The target is Replication protein A 14 kDa subunit A from Arabidopsis thaliana, a small subunit of the complex that protects single-stranded DNA.

Target sequence: MDTSSPSAFVNGALLRRFIGQKVRTVIQVTGSEIGSVVGKSTDDLQIVVRGSSPPSPLTTYLEVIGIAESDNAIRAETWTNFGNTFDTQNYNELCKLANGEFKHLFI

Starting nanobody sequence: EVQLVESGGGVVQPGGSLRLSCAASGFSIEDRNLYWYRQAAGIERELIAAISISGETKYVDSVKGRFTISRDNSENTMYLQMNSLRAEDTGLYYCATLDMRDRYRIRFYWGQGTLVTVSS

Predicted structure:
Amino acid sequence: MDTSSPSAFVNGALLRRFIGQKVRTVIQVTGSEIGSVVGKSTDDLQIVVRGSSPPSPLTTYLEVIGIAESDNAIRAETWTNFGNTFDTQNYNELCKLANGEFKHLFI
Amino acid sequence: EVQLVESGGGVVQPGGSLRLSCAASGFSIEDRNLYWYRQAAGIERELIAAISISGETKYVDSVKGRFTISRDNSENTMYLQMNSLRAEDTGLYYCATLDMRDRYRIRFYWGQGTLVTVSS
């Protein structure tokens, strides 16, 4: 786990609020291409993750830490396989808590 | 097994008071942040109050000054004192905690809820 810089916990809906900033998110992988991995955020929005050297093989769920480039794109710094099952509803609640009016009590 | 059980809900008139309890079992609350949510019919659950491990509290504006969250670690129980109740406070009240010890199994634990009805 890369903890060398702060990263905001985000899902797809929150990504636009963090353009240019370091984010942490989980995607469900739906495809991969040269230089990118495509998937769905935990709230079912398409996310493209750009960068070299994703894990091989990829698991269904992938944590990405990187820089938000747009409302649907991340430049990866760190990739972590999270396995083939993941509780996306609870991740969405985590994102709401971490970025809402109660965020100072989260950490 | 981790469980949270709410109690203390009921029917009250506007301006009345209720005290909700959230009894925890299967874990100690002393090392957890704790939360109260409420859910009106047809609406997503909303976070209304939180209390940290150290006892720091936070409230949404609609309940600030009327509701008080507290914890009693020796009884493994959290409370919500609700005063000056209004019709819009009607709903199902849930306590919750978040377990982040394993990122693959991040989980909210929720109770079954206790119903609060504020009506004349």
């Amino acid at each position: 786990m890369d903890t060398s810089s702060p990263s905001a916990f985000v899902n797809g809906a929150l990504l636009r609020r963090f353009i240019g900033q370091k984010v942490r998110t989980v995607i469900q992988v739906t495809g991969s291409e040269i230089g990118s991995v495509v998937g769905k955020s935990t709230d079912d929005l398409q996310i493209v993750v750009r960068g070299s050297s994703p894990p091989s093989p990829l698991t269904t769920y992938l944590e990405v830490i990187g820089i938000a480039e747009s409302d649907n794109a991340i430049r990866a710094e760190t990739w972590t396989n999270f396995g083939n099952t993941f509780d996306t509803q609870n991740y969405n609640e985590l994102c709401k808590l971490a970025n809402g009016e109660f965020k100072h009590l989260f950490i | 097994e981790v469980q949270l059980v709410e109690s203390g809900g009921g029917v009250v008139q506007p301006g009345g008071s209720l005290r909700l309890s959230c009894a925890a079992s299967g874990f100690s609350i002393e090392d957890r942040n704790l939360y109260w949510y409420r859910q009106a019919a047809g609406i997503e659950r909303e976070l209304i109050a939180a209390i940290s491990i150290s006892g720091e509290t936070k409230y949404v504006d609609s309940v600030k000054g009327r509701f008080t969250i507290s914890r009693d670690n020796s009884e493994n129980t959290m409370y919500l004192q609700m005063n000056s109740l209004r019709a819009e406070d009607t709903g199902l009240y849930y306590c919750a905690t978040l377990d982040m010890r394993d990122r693959y199994r991040i989980r909210f634990y929720w109770g079954q809820g206790t119903l609060v009805t504020v009506s004349s």

The site combines the target's helical residues Asn90, Tyr91, Glu93, Leu94, Leu97 and Leu105 with strand residues Arg24, Glu63 and Phe82 and loop residues including Phe9, Phe102, Phe106 and Ile107. Initially, the binder's CDR3 lies across the target's Phe9, Phe82 and Leu94, while CDR2 and nearby framework residues gather around the target's Phe102. Numbering is sequential along each chain, with no antibody scheme applied. All structures and binding outcomes here are computational estimates, and none has been measured.

The first mutant changes the binder's Ala50 to Phe and Arg107 to Gln, and it underperforms the starting design in silico. Ala50, in CDR2, rests against the target's Phe102, while Arg107, in CDR3, only grazes the target's Asn90. The mutant cannot be placed reliably, so its contacts are unknown. A rigid ring may crowd position 50, but either mutation could be responsible. The starting sequence remains the working design, the one on which the next mutant is built.

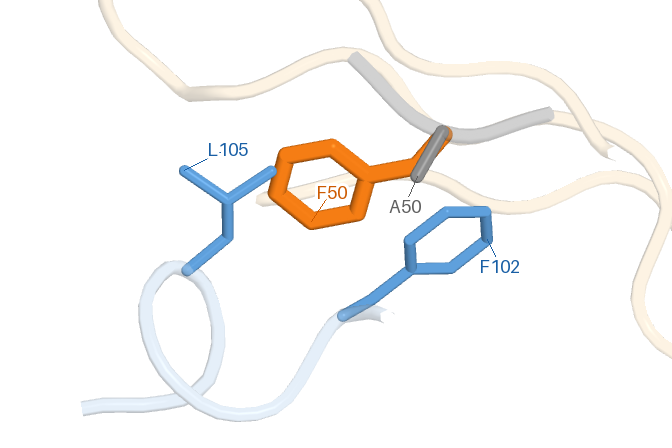
Ala50 to Phe is shown near the target's Phe102 and Leu105, with the old side chain gray, the new one orange and target residues blue. Each close-up shows one of several predicted models, with close polar atoms joined by dashes; a bond that most other predictions lack is treated as absent in the text.

Changing Ala50 to Tyr and Glu56 to Asn is predicted to weaken binding greatly. In the working design, these CDR2 residues touch the target's Phe102 and Leu105, respectively. Again no dependable pose emerges. This adds to the suspicion that aromatic rings fit poorly at position 50, although neither mutant tests that alone.

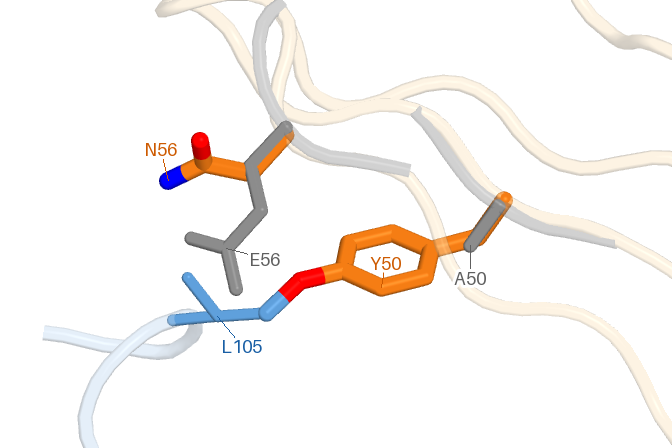
Ala50 to Tyr and Glu56 to Asn appear near the target's Leu105, with the old binder laid onto the new pose.

Arg103 to Leu, in CDR3, ranks about level with the working design and is not kept. Arginine touches the target's Met1 and Phe82 and forms a salt bridge with its Glu63, but also lies near its positively charged Arg24. Leucine hardly reaches either charged residue, so losing an attraction and a repulsion together may roughly cancel out.

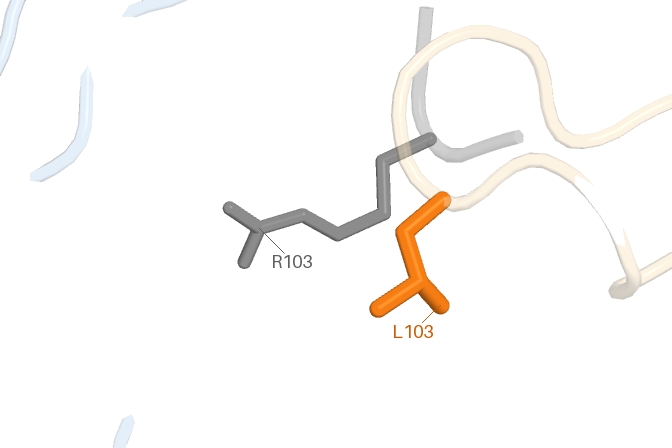
Arg103 to Leu is shown with the old binder laid onto the new pose and no target residue close enough to draw.

A mutant combining Tyr104 to Pro and Phe108 to Val outperforms the working design in silico. Both sit in CDR3, where proline preserves tyrosine's contact with the target's Phe82. Phe108 lies against the target's Asn90 and Glu93, whereas valine meets its Leu94 and makes a backbone hydrogen bond to Asn90. A stiffer loop and a smaller side chain may help CDR3 settle against the helix, though their effects cannot be separated. Both mutations are carried forward.

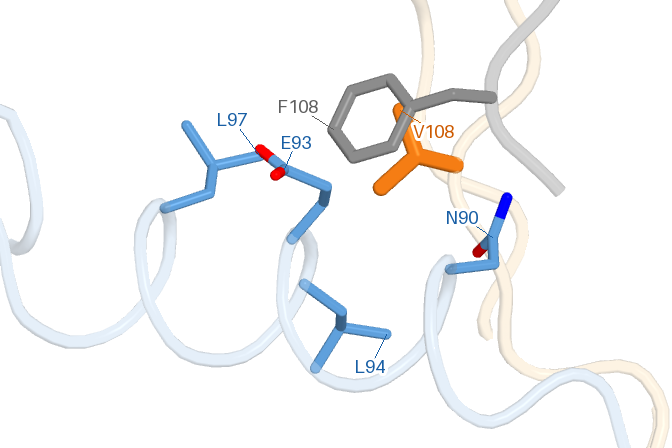
Phe108 to Val is shown with the target's Asn90, Glu93, Leu94 and Leu97.

Lys58 to Leu with Pro104 to Val is expected to reduce affinity. The CDR2 lysine leans on the target's Phe102 and His104, and the proline on its Phe82. Losing proline's backbone restraint could matter, but the mutant's placement is too uncertain to support an explanation. Neither mutation is kept.

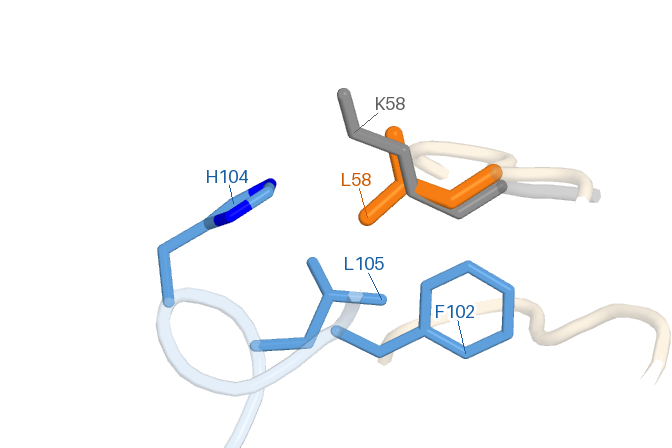
Lys58 to Leu appears beside the target's Phe102, His104 and Leu105.

Met100 to Tyr, in CDR3, ranks lower and is set aside. Methionine nestles among the target's Phe9, Phe106 and Ile107. Tyrosine retains only the Phe9 packing and hydrogen-bonds to the backbone of Ile107. Elsewhere, the binder's Glu44 loses a salt bridge to the target's Lys96. The new hydrogen bond apparently does not repay what is lost, perhaps because this patch prefers a nonpolar group.

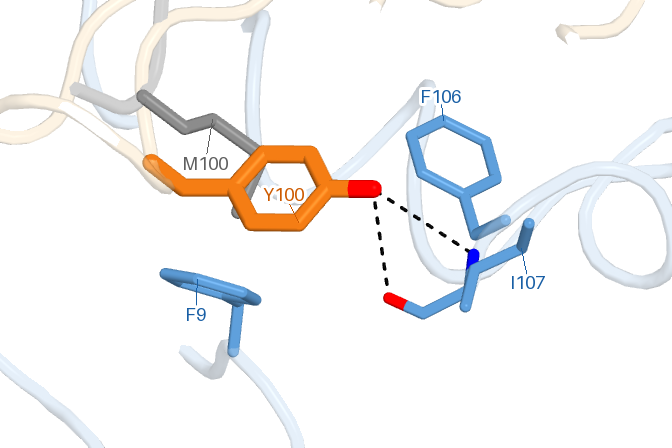
Met100 to Tyr is shown among the target's Phe9, Phe106 and Ile107.

Pairing Ile53 to Thr with Lys58 to Gly leaves predicted binding about the same, so the working design stands. Neither residue at CDR2 position 53 makes a lasting target contact. Glycine gives up lysine's packing against the target's Phe102 and His104, merely brushing Phe102 and Leu105. This suggests that the lysine side chain is dispensable despite its place in the interface.

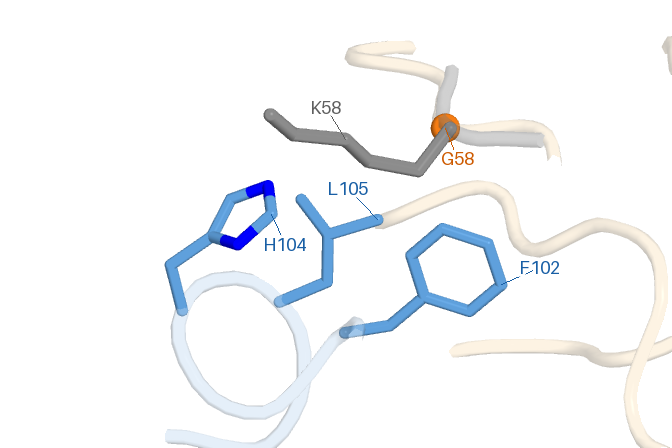
Lys58 to Gly appears with the target's Phe102, His104 and Leu105.

Leu98 to Val is predicted to strengthen binding and enters the working design. This CDR3 residue keeps its contact with the target's Phe106 while shifting from the target's Leu97 to Leu94. The binder's Pro104 also eases away from the target's Phe82. Since the mutation comes alone, the gain belongs to it, and a plausible reason is that a shorter hydrophobic side chain fits more comfortably against the helix.

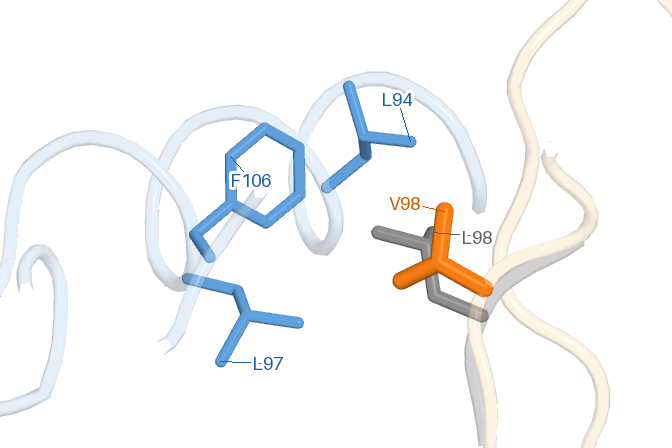
Leu98 to Val is shown against the target's Leu94, Leu97 and Phe106.

Together, Lys58 to Gly and Met100 to Phe rank slightly higher, and both are retained. Glycine surrenders packing against the target's Glu101 and Phe102. Met100 at this stage touches only the target's Ile107, whereas phenylalanine also reaches its Phe9, Leu94 and Phe106. A ring without tyrosine's hydroxyl seems well suited to this oily patch, although the small gain cannot be assigned to either mutation.

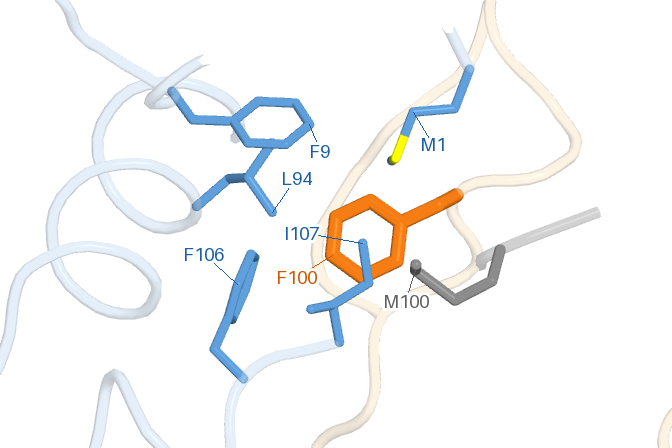
Met100 to Phe appears among the target's Met1, Phe9, Leu94, Phe106 and Ile107.

Arg107 to Asn is expected to hurt considerably and is discarded. Arginine now forms a salt bridge with the target's Asp87 and lies along its Asn90, which the short, neutral asparagine scarcely reaches. The binder's Arg103 also loses its salt bridge, and its Ile106 leaves the target's Tyr91. The cost may therefore come from a wider disturbance of CDR3.

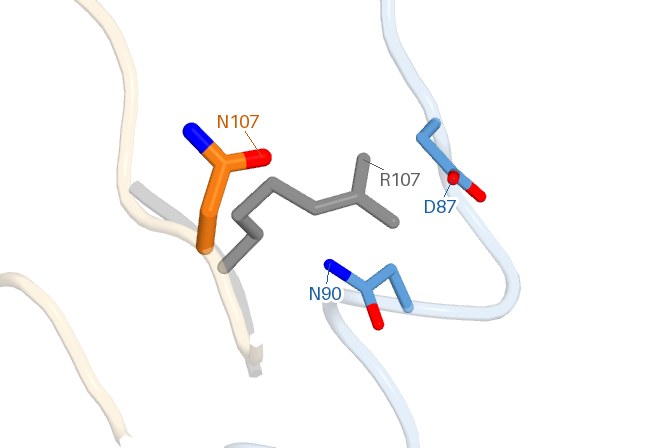
Arg107 to Asn is shown beside the target's Asp87 and Asn90.

With Asn33 to Val, in CDR1, predicted affinity is essentially unchanged, and the mutation is not adopted. Asparagine hydrogen-bonds to the target's backbone at Leu105 and Ile107, while valine offers nonpolar contact with Leu105. The binder's Tyr37 gains a hydrogen bond to the target's Glu93, which may help compensate. The binder's Arg107 loses its salt bridge here too, suggesting that this bridge alone does not explain the previous result.

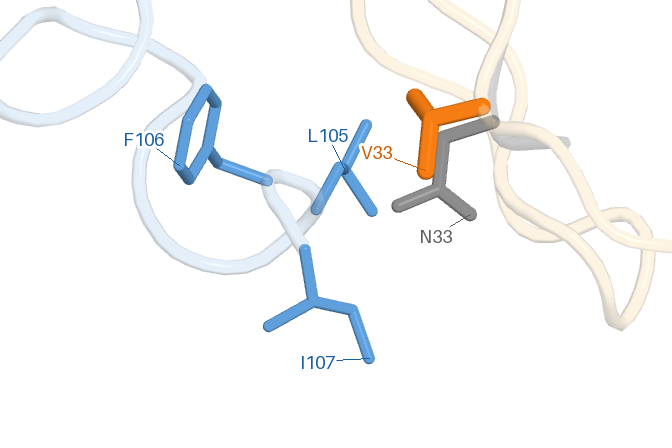
Asn33 to Val appears next to the target's Leu105, Phe106 and Ile107.

The mutant carrying Val98 to Trp and Ile106 to Met ranks far lower. Valine touches just the target's Leu94, while tryptophan spreads over Asn90, Glu93, Leu94 and Leu97. Methionine trades the target's Leu94 for Phe82 and adds a backbone hydrogen bond to Asn90. Meanwhile, the binder's Phe100 loses the target's Phe9, and its Arg107 loses the target's Asp87 and Asn90. Added bulk may be displacing useful neighbors, a reminder that a residue can touch more while the whole design fares worse.

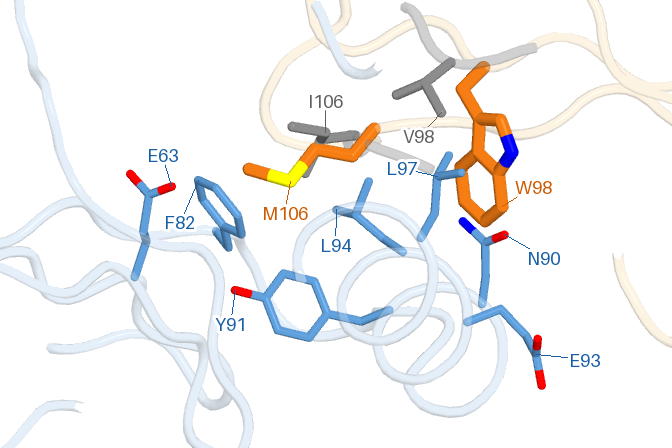
Val98 to Trp and Ile106 to Met are shown with target residues including Phe82, Asn90, Tyr91, Leu94 and Leu97.

Ala50 to Met is expected neither to help nor to hurt, so alanine stays. Methionine maintains the contact with the target's Phe102 and extends to its Leu105, while the binder's Ile106 loses the target's Leu94. Position 50 can thus accept a larger residue. If the earlier rings are at fault, their rigid shape is a likelier cause than length.

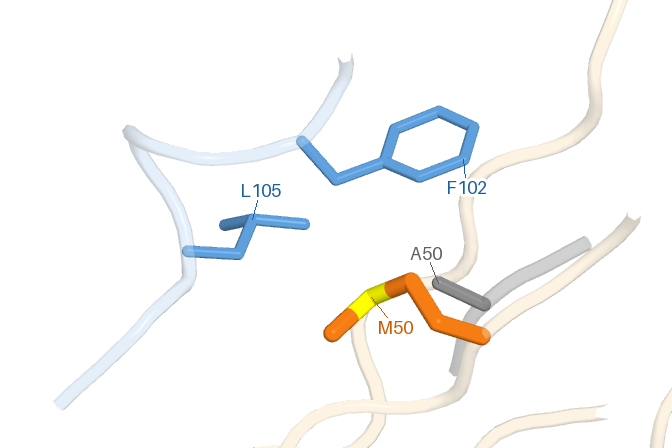
Ala50 to Met appears beside the target's Phe102 and Leu105.

Tyr35 to Val plus Pro104 to Trp underperforms in silico and is dropped. In CDR1, position 35 exchanges the target's Leu97 for Phe106. Tryptophan rests on the target's Phe82 and Phe86, which proline only skims. However, the binder's Asn33 loses its hydrogen bond to the target's Leu105, and its Phe100 and Ile106 lose some packing. These losses may outweigh the new aromatic contacts.

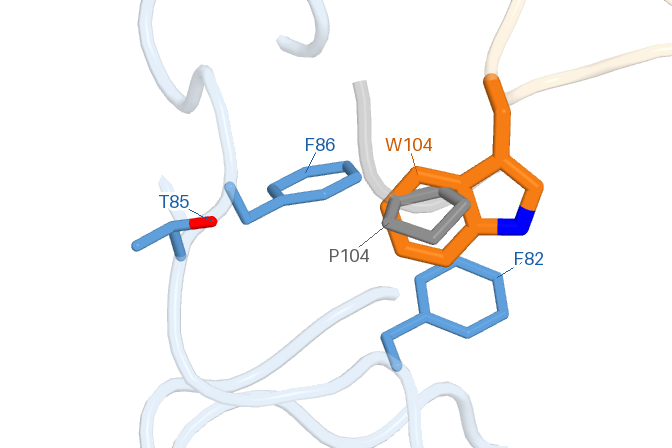
Pro104 to Trp is shown near the target's Phe82, Thr85 and Phe86, with the old binder laid onto the new pose.

Changing Glu56 to Tyr and Thr57 to Val makes little difference to the ranking, and neither is kept. Glutamate lies against the target's Leu105, which tyrosine only grazes, as does either residue at position 57. Greater hydrophobicity probably offers little in this stretch of CDR2 because the new side chains hardly engage the target.

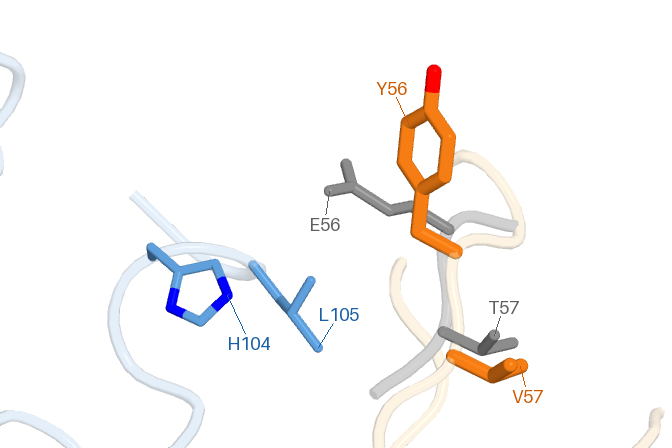
Glu56 to Tyr and Thr57 to Val appear near the target's His104 and Leu105.

Asn33 to Ile with Ser52 to Phe is predicted to weaken binding sharply, leaving the working design in place. Isoleucine cannot reproduce asparagine's side-chain hydrogen bonds to the target's backbone, and phenylalanine replaces a small CDR2 residue at the edge of the target's Leu105. Since valine is tolerated at position 33, crowding at position 52 is plausible, but there is no trustworthy pose to confirm it.

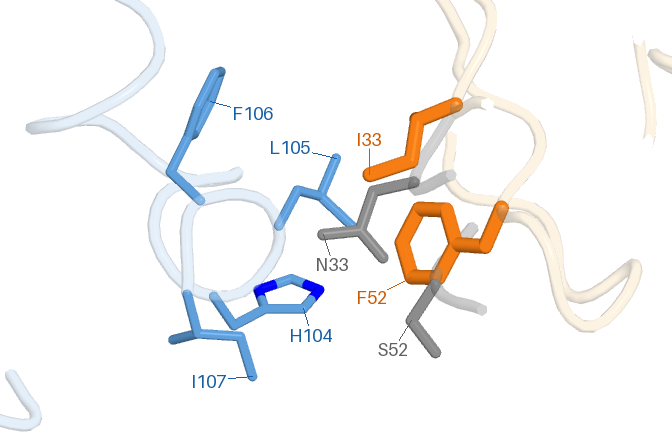
Asn33 to Ile and Ser52 to Phe are shown with the target's His104, Leu105, Phe106 and Ile107.

Arg103 to Leu, made in the present working design, is expected to enhance affinity and is kept. Arginine pairs with the target's Glu63, hydrogen-bonds to its Thr80 and touches its Phe82, but remains near the like charge of its Arg24. Leucine removes that repulsion and settles among the target's Phe9, Phe82 and Tyr91. The same mutation makes no such contacts in the starting design, so the intervening mutations may have positioned CDR3 to use it. A neutral mutation can be worth revisiting once its surroundings change.

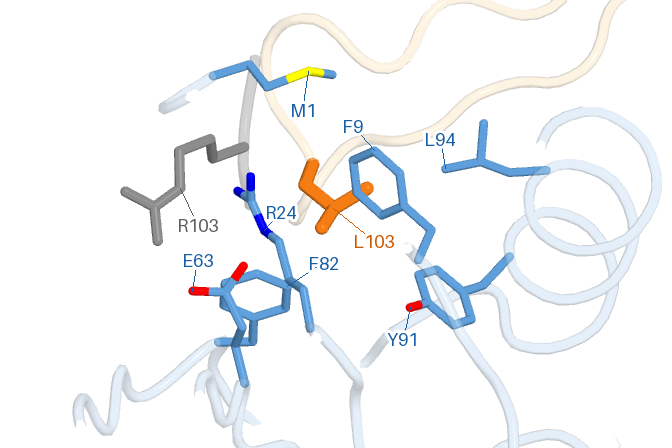
Arg103 to Leu appears among target residues including Phe9, Arg24, Glu63, Phe82 and Tyr91.

This mutant is the best design overall, ranking far above the start with a confidently predicted interface. It carries Lys58 to Gly, Leu98 to Val, Met100 to Phe, Arg103 to Leu, Tyr104 to Pro and Phe108 to Val.

Final sequence: EVQLVESGGGVVQPGGSLRLSCAASGFSIEDRNLYWYRQAAGIERELIAAISISGETGYVDSVKGRFTISRDNSENTMYLQMNSLRAEDTGLYYCATVDFRDLPRIRVYWGQGTLVTVSS

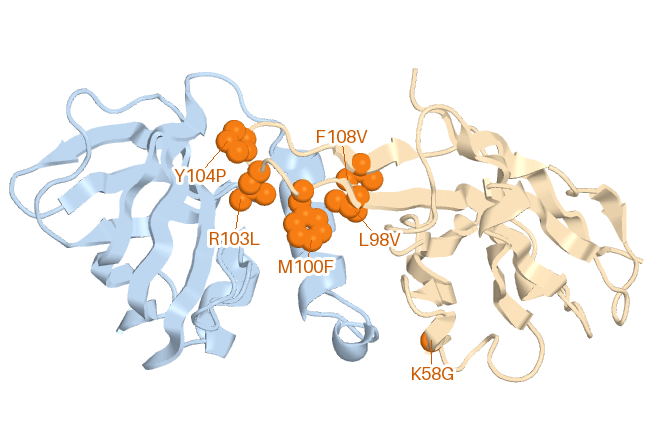
The whole final complex is shown with the target pale blue, the binder pale orange and side chains that differ from the start as orange spheres.

For this target, the predictions favor a CDR3 that lays well-sized hydrophobic side chains over the target's Phe9, Phe82, Tyr91, Leu94 and Phe106. In the binder, that means a nonpolar ring at position 100, leucine at 103, isoleucine at 106 and compact residues at 98, 104 and 108. Only Val98 and Leu103 show gains as single mutations, and Leu103 does so only in the altered background. Arginine is strongly preferred to asparagine at 107, even though its salt bridge does not persist in the final model.

Around that core, the favored binder holds the target's Phe102 with Leu47, Ala50 and Val60, and covers the target's Leu97 with Tyr35. Its Asn33 and Tyr37 supply hydrogen bonds to the target's Leu105 backbone and Glu93, though position 33 also tolerates valine, and position 58 needs no side chain. The predictions argue against tyrosine at 100 and, less certainly because the mutations come in pairs, against large rings at 50, 52, 98 and 104. They favor a snug nonpolar fit over added bulk.